User: The target is RNA pseudouridylate synthase from Helicobacter.

Target sequence: MIHRLDYETSGLVLVSQSKAHENALRELFSLRRIQKTYLASVQGDLRLYASGAFSVILPILEPSSIRGDLGVRSKIDTRGKFSATTIEILGYNPRTNQTHLKITPLTGRTHQIRLHLSALGFPIVGEPLYTEDTQARAYLDAKKADFLGEWATWQTQLALEAVGLDFKLLGLFFALRLPR

Starting minibinder: MLPPPPLAVRVRDADGAPVFVDLNILAIPRSRLERVRRLVGYPRVHLLARIRVRDREYFVFYVEP

Here is the predicted structure of the unmutated complex.
């Protein structure tokens, strides 16, 4: 698989059966020659910080480099790798107190969008992992019990969806979109 | 069962001119789809498109937990 979404994330995935062709696409991702576009809903009114688009630039230390943070969570840490996420506010629903976002990650760290939004104090609706430790532990225990990919018992699906991919391949420019 | 969401695909050359790319998924054998689904590794997957360019082939799936 050339690139992965988090287990909790819905949306577009691009795959190849050929190992050689898989490596070509993986190189595009590693060189940041692919633009990825997401839609998300977060709890709270993000308009307090911006009326348009802004970037979150906070270094991320991924789980393979972390001891003891529930074993699977990424962490905002000065020892982490450069990480940047551009966020565009699409609208706010006062009835639900939710802000709807278009998101363009400029880097692809583990759980980057989720961690960056939670670190701002605006977790994605349905976020089960980047929350209080007790709740995150309960989620991980439940997920482990369903570890063969069967149904899970959580109440709200993560409101994060991969809806666009833009890339250059073989001299051609591709734009893939889920109409929303 | 809900149908899979439609995918919009635009392909252009270096001059910005539109380019036709074969996206046909109707002729893919079920056994081949199952092998590709196992490579994806998600519980629910919907094939949206098969992109064939020269001798290369890529599959676009919609996945959900």
């Amino acid at each position: 698989m050339i690139h992965r979404l988090d287990y909790e994330t819905s949306g577009l995935v691009l795959v190849s059966q050929s190992k050689a062709h898989e490596n070509a696409l993986r190189e595009l991702f590693s060189l940041r020659r692919i633009q990825k576009t997401y839609l998300a809903s977060v709890q709270g009114d993000l308009r307090l910080y911006a009326s348009g688009a802004f970037s979150v630039i906070l270094p991320i230390l991924e789980p393979s480099s972390i001891r003891g943070d529930l074993g699977v969570r990424s962490k905002i840490d000065t020892r982490g790798k450069f990480s940047a996420t551009t966020i565009e506010i699409l609208g706010y629903n006062p009835r639900t107190n939710q802000t709807h976002l278009k998101i363009t990650p400029l880097t692809g760290r583990t759980h980057q969008i989720r961690l960056h939004l939670s670190a701002l104090g605006f977790p994605i609706v349905g976020e089960p992992l980047y929350t209080e430790d007790t709740q995150a532990r309960a989620y991980l225990d439940a997920k482990k019990a369903d570890f063969l990919g069967e149904w899970a018992t959580w109440q709200t699906q993560l409101a994060l969806e991969a809806v666009g991919l833009d890339f250059k391949l073989l001299g051609l420019f591709f734009a893939l979109r889920l109409p929303r | 069962m809900l149908p899979p969401p439609p995918l919009a695909v635009r392909v252009r050359d270096a001059d910005g001119a539109p380019v036709f790319v074969d996206l046909n998924i109707l002729a893919i054998p079920r056994s081949r789809l199952e092998r590709v689904r196992r490579l994806v590794g998600y519980p629910r997957v919907h094939l949206l498109a098969r992109i064939r360019v020269r001798d290369r082939e890529y599959f676009v799936f919609y996945v959900e937990p």

All structures and binding outcomes here are predictions, with no measurements behind them. What does A8M/R12L/V53A/E57D do in the first round?

Reply: It gives a much poorer predicted binder. Binder Met8 adds packing against target Arg177 and Pro179, Leu12 keeps the backbone bond to target Phe173, and Asp57 bonds to target Gln17. However, binder Val53 rests against target Leu170 and Phe174, and alanine gives up nearly all of that nonpolar contact, which may outweigh the gains. The starting design remains the template, the design on which new substitutions are made.

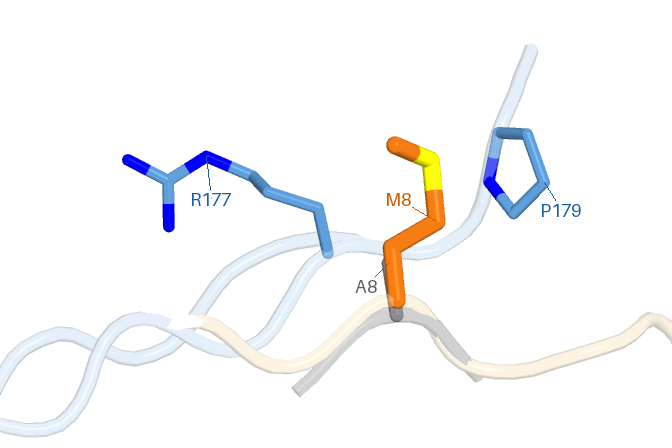
A8M beside target Arg177 and Pro179, with the old side chain gray, the new one orange and target residues blue. Only one of the repeated predictions is pictured each time, with dashes for its possible hydrogen bonds; the text counts only contacts that most of the models share.

User: What about R10Y/R12E/V40A/P65V?

Reply: This set is expected to reduce affinity sharply. In the template, binder Arg10 and Arg12 pair through their backbones with target Ala175 and Phe173, while binder Pro65 lies against target Glu8 and Trp154. The variant cannot be placed reliably, so which interactions suffer is unclear.

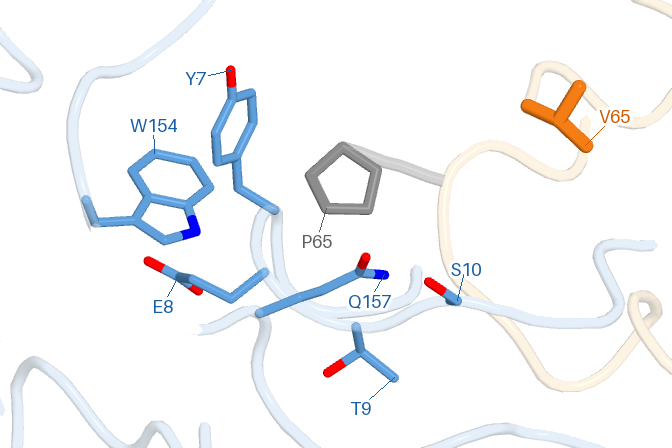
P65V overlaid on the template's pose, near target Glu8, Ser10 and Trp154.

User: And L7I/D13E/A14V/F61Y?

Reply: It is a far poorer predicted binder, again without a dependable pose. Binder Phe61 originally bonds to the backbone of target Val13 and packs against target Val15. A tyrosine hydroxyl might be unwelcome beside those nonpolar residues, but the other substitutions could equally be responsible.

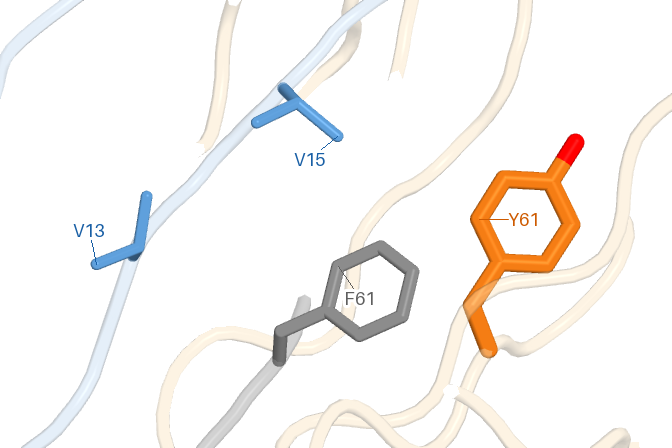
F61Y overlaid on the template's pose, with target Val13 and Val15.

User: How does L7V/A8V/R56V fare?

Reply: It is expected to reduce affinity. Shortening binder Leu7 to valine loosens its contact with target Leu12, while Val8 keeps the backbone bond to target Arg177. Binder Val56 still meets target His21 but, unlike the arginine, misses Leu170. Thinner packing is a plausible cause.

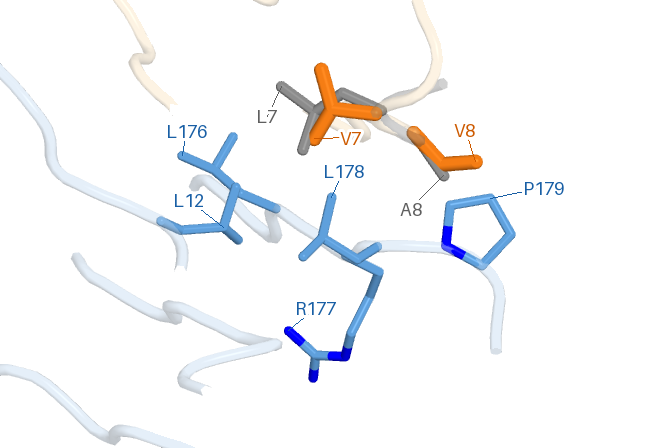
A8V and L7V near target Leu12, Leu176 and Arg177.

User: What happens with R32E/V36Y/Y42E/R56V?

Reply: The result is a much poorer predicted binder. Binder Tyr42, in a loop, bonds to the backbone of target Leu5 and packs against Leu5 and Tyr7; glutamate holds no lasting contact there. In the binder's helix, Glu32 loses arginine's bond to target Gln17, although Tyr36 reaches target Val15 and Ser16. Releasing the loop may be costly, especially as binder Pro43 also leaves target Tyr7.

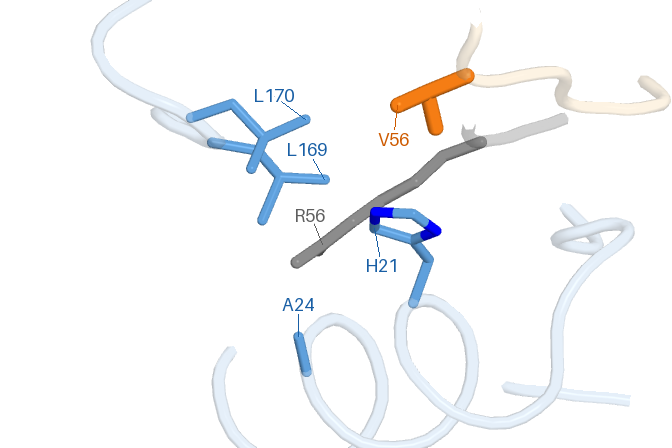
R56V with target His21, Ala24, Leu169 and Leu170.

User: What does L7F/A8S/R12Q/R35Y do?

Reply: Reduced affinity is expected. Binder Phe7 extends leucine's contact with target Leu12 to Leu176 and Arg177, and binder Ser8 and Gln12 preserve their backbone bonds. Meanwhile, Arg32 and Val36 in the binder's helix lose target Gln17, and the new Tyr35 finds no stable partner. Those losses may contribute, but the contacts do not settle it.

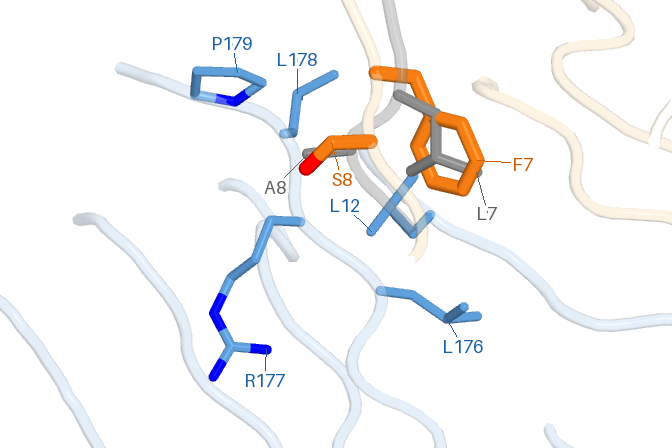
L7F and A8S near target Leu12, Leu176 and Arg177.

User: What about L39A/Y42Q/F59M?

Reply: This is a better predicted binder and becomes the template. Binder Gln42 exchanges tyrosine's bond to target Leu5 for bonds to the backbone of target Asp6, Tyr7 and Thr9, still packing against Tyr7. A flexible amide that both donates and accepts hydrogen bonds plausibly suits this loop. Binder Ala39 settles against target Met1, and Met59 adds packing to its backbone bond with target Val15. The substitutions arrive together, so none earns the credit alone.

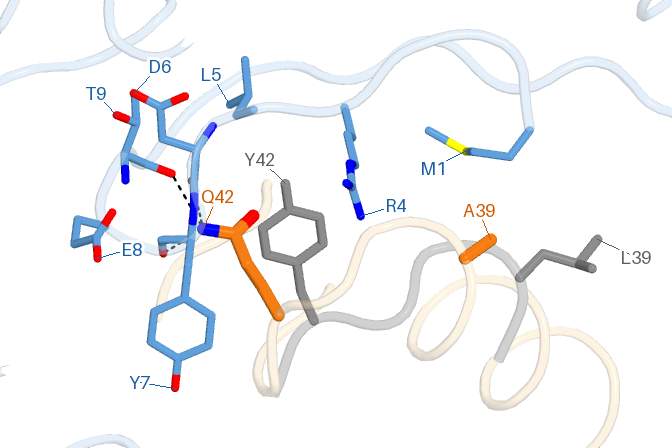
Y42Q and L39A with target Met1, Asp6, Tyr7 and Thr9.

User: How does Q42Y/R56I/Y58L/M59L compare with that template?

Reply: Predicted affinity is about the same, so the template stays. Binder Leu58 trades tyrosine's contacts with target Ser16 and Leu25 for Leu14, Phe167 and Phe174, and binder Ile56 adds target Leu169. Conversely, binder Tyr42 gives up the bonds to target Tyr7 and Thr9 while gaining one to Leu5, and binder Leu59 loses the packing against target Val15. Gains and losses may cancel.

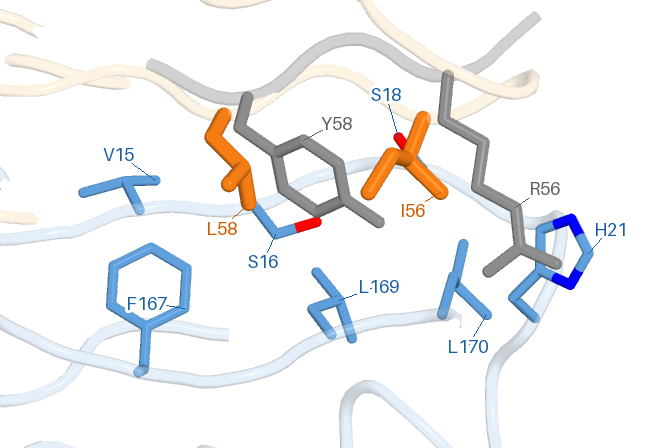
Y58L and R56I among target His21, Phe167, Leu169 and Leu170.

User: And P5M/L7W/A14W?

Reply: A large reduction in affinity is expected, and no trustworthy pose emerges. In the template, binder Pro5 has no lasting target contact, Leu7 touches target Leu12, and Ala14 only grazes target Gly171 and Phe173. The tryptophans may be too bulky for these loops, though that is conjecture.

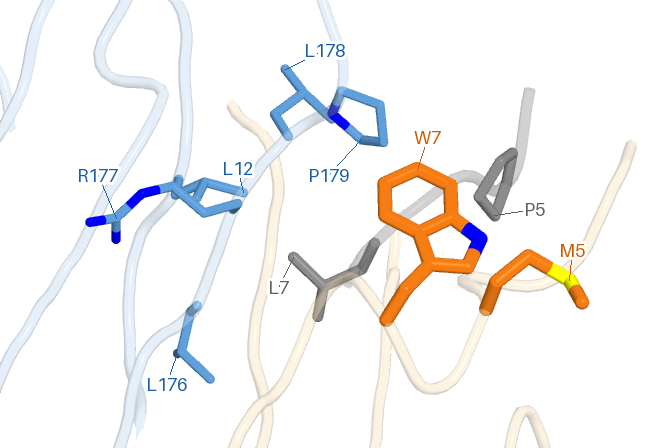
L7W and P5M overlaid on the template's pose, near target Leu12 and Leu178.

User: What comes of L7V/A8V/R56V/Y58L?

Reply: It is expected to enhance affinity, and all four substitutions join the template. Binder Leu58 leaves target Ser16 and Leu25 to sit among Phe167, Leu169 and Phe174, a hydrophobic patch that should suit leucine. Binder Val56 keeps target His21 and Leu170 and adds Leu25, while binder Val7 and Val8 pack less than their predecessors.

Without Y58L, these substitutions give a poorer predicted binder in round four. That points toward Leu58, but the template also differs, and round eight includes Leu58 without a net gain, so the benefit may depend on the combination.

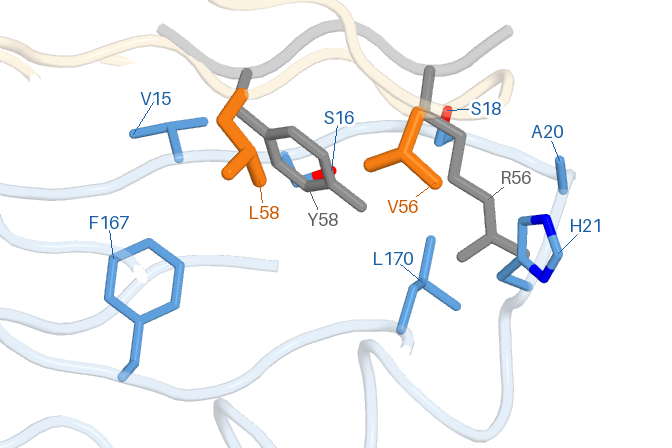
Y58L and R56V with target Ser16, His21, Phe167 and Leu170.

User: What does V7Y/R10W/L48I do from there?

Reply: It makes a far poorer predicted binder. Binder Trp10 retains arginine's backbone bond to target Ala175, and binder positions 7 and 48 only skim the target before and after. Elsewhere, binder Val40 loses its bond to target Arg4, and Pro43 loses target Tyr7. These modest shifts do not readily explain so large a drop.

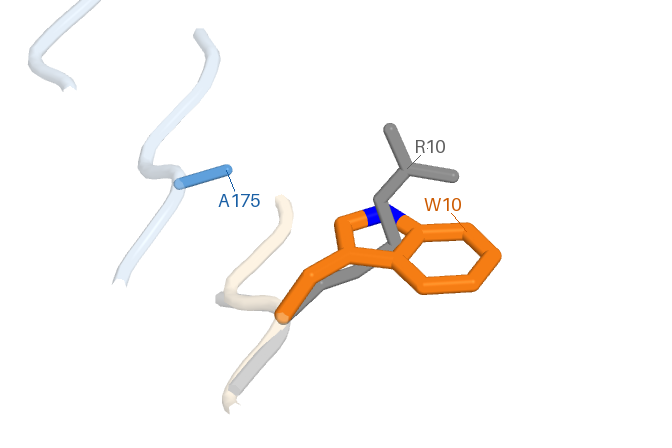
R10W beside target Ala175.

User: How about R32D/R54E/V60R?

Reply: These substitutions are expected to reduce affinity greatly, and the variant's placement is uncertain. In the template, binder Arg54 bonds to target His21 and Leu170 and lies against Leu170 and Leu172, while binder Val60 meets target Leu176. Reversing the charge at 54 or burying one at 60 could be disruptive; binder Arg32 has little contact to lose.

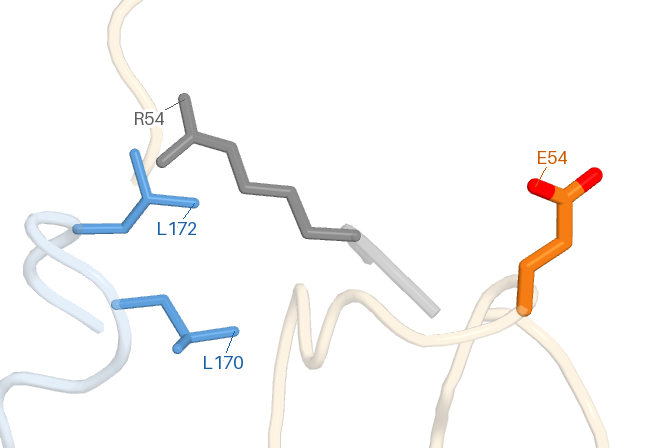
R54E overlaid on the template's pose, with target Leu170 and Leu172.

User: And V9A/F61H/Y62L?

Reply: Expected affinity is essentially unchanged, and the template is kept. Binder Ala9 largely withdraws from target Leu176, while His61 preserves phenylalanine's contacts with target Val13 and Val15. Binder Leu62 still touches target Gly11 and Leu178 but loses Ser10 and Glu161. Tyrosine's hydrogen bond to target Glu161 thus seems dispensable here, perhaps offset by new contacts such as binder Ile51 against target Leu176.

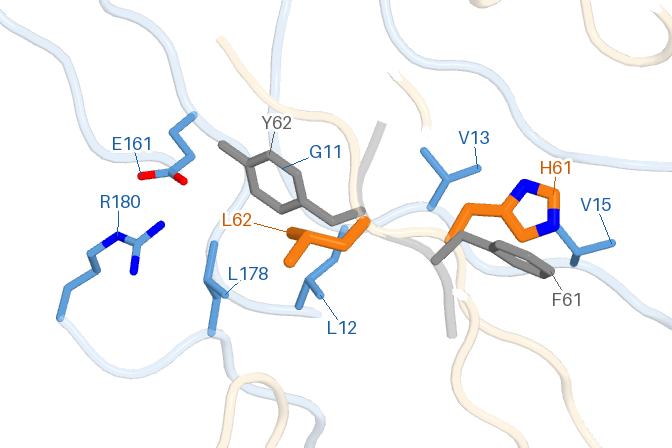
Y62L and F61H near target Val13, Val15, Glu161 and Leu178.

User: What happens with V8A/A14E/Q42H?

Reply: The variant is a comparable predicted binder and is not carried forward. Binder His42 reproduces glutamine's bonds to target Asp6, Tyr7 and Thr9, suggesting that another donor and acceptor can serve. Binder Ala8 keeps the backbone bond to target Arg177. Where alanine hardly reaches the target, binder Glu14 forms a salt bridge with target Lys168, yet the set brings no net gain.

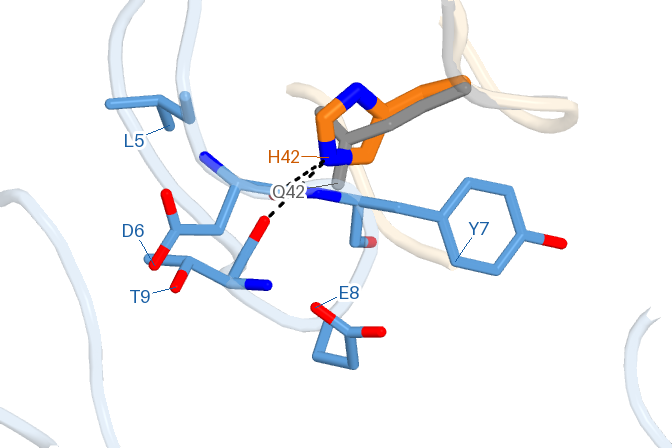
Q42H with target Leu5, Asp6, Tyr7 and Thr9.

User: What about G41Y/V56H/F61L/V63S?

Reply: Little change in affinity is expected, so the template stands. Binder Tyr41 packs against target Tyr7, Lys143 and Phe147, where glycine offers almost nothing, but binder His56 loses target Leu25. Binder Leu61 and Ser63 keep their backbone bonds, with the leucine shifting from target Val15 to Val13 as the serine lets go of it. The exchanges appear to balance.

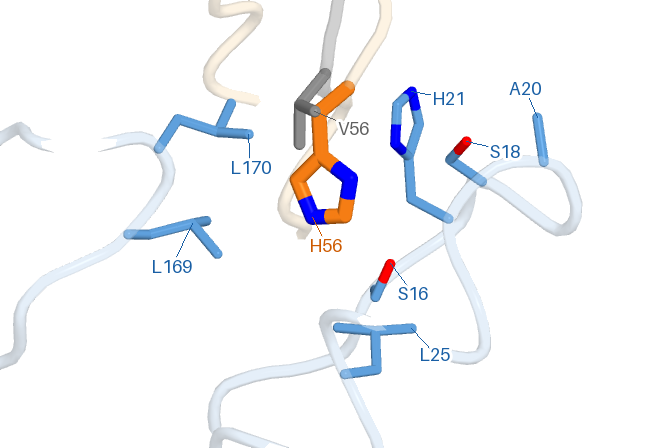
V56H among target His21, Leu25 and Leu170.

User: Which design is best overall, and what does this target want?

Reply: The round ten template, carrying L7V/A8V/L39A/Y42Q/R56V/Y58L/F59M, comes out on top. It is a better predicted binder than the start, with a confidently modelled interface.

Final sequence: MLPPPPVVVRVRDADGAPVFVDLNILAIPRSRLERVRRAVGQPRVHLLARIRVRDVELMVFYVEP

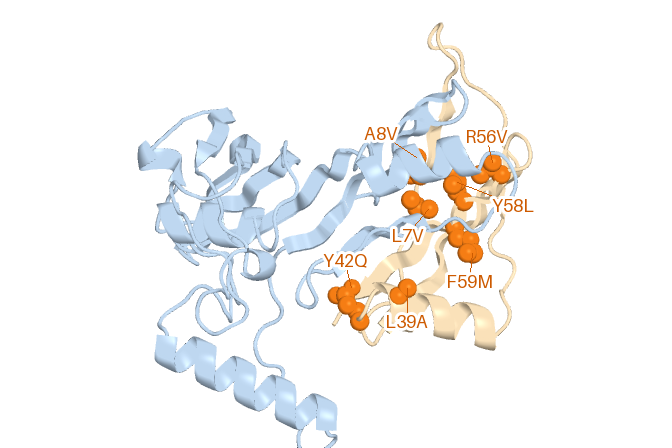
The final complex, with the target pale blue, the binder pale orange and side chains that differ from the start as orange spheres.

The predictions favor a binder that pairs with two target strands. Binder positions 8, 10 and 12 bond backbone to backbone with target Arg177, Ala175 and Phe173, and binder positions 59, 61 and 63 do so with target Val15, Val13 and Gly11. Keeping those bonds is not sufficient, since several poorer predicted binders retain them.

Around that frame, the favored side chains are mostly nonpolar and moderate in size: binder Val53 and Leu58 at the target's Phe174 patch, Val56 by target His21, Leu25 and Leu170, Met59 against target Val15, and Val60 against target Leu176. At binder position 42, the predictions favor a neutral hydrogen-bonding side chain for the target's loop backbone, such as glutamine or histidine, with tyrosine workable in some combinations. Binder positions 61 to 63 tolerate some variety.

The predictions disfavor sets that put aromatics at binder positions 7 or 10, acids at 32, 42 or 54, alanine at 53 or arginine at 60. Each warning comes from substitutions made in groups, so the blame on any one position is tentative.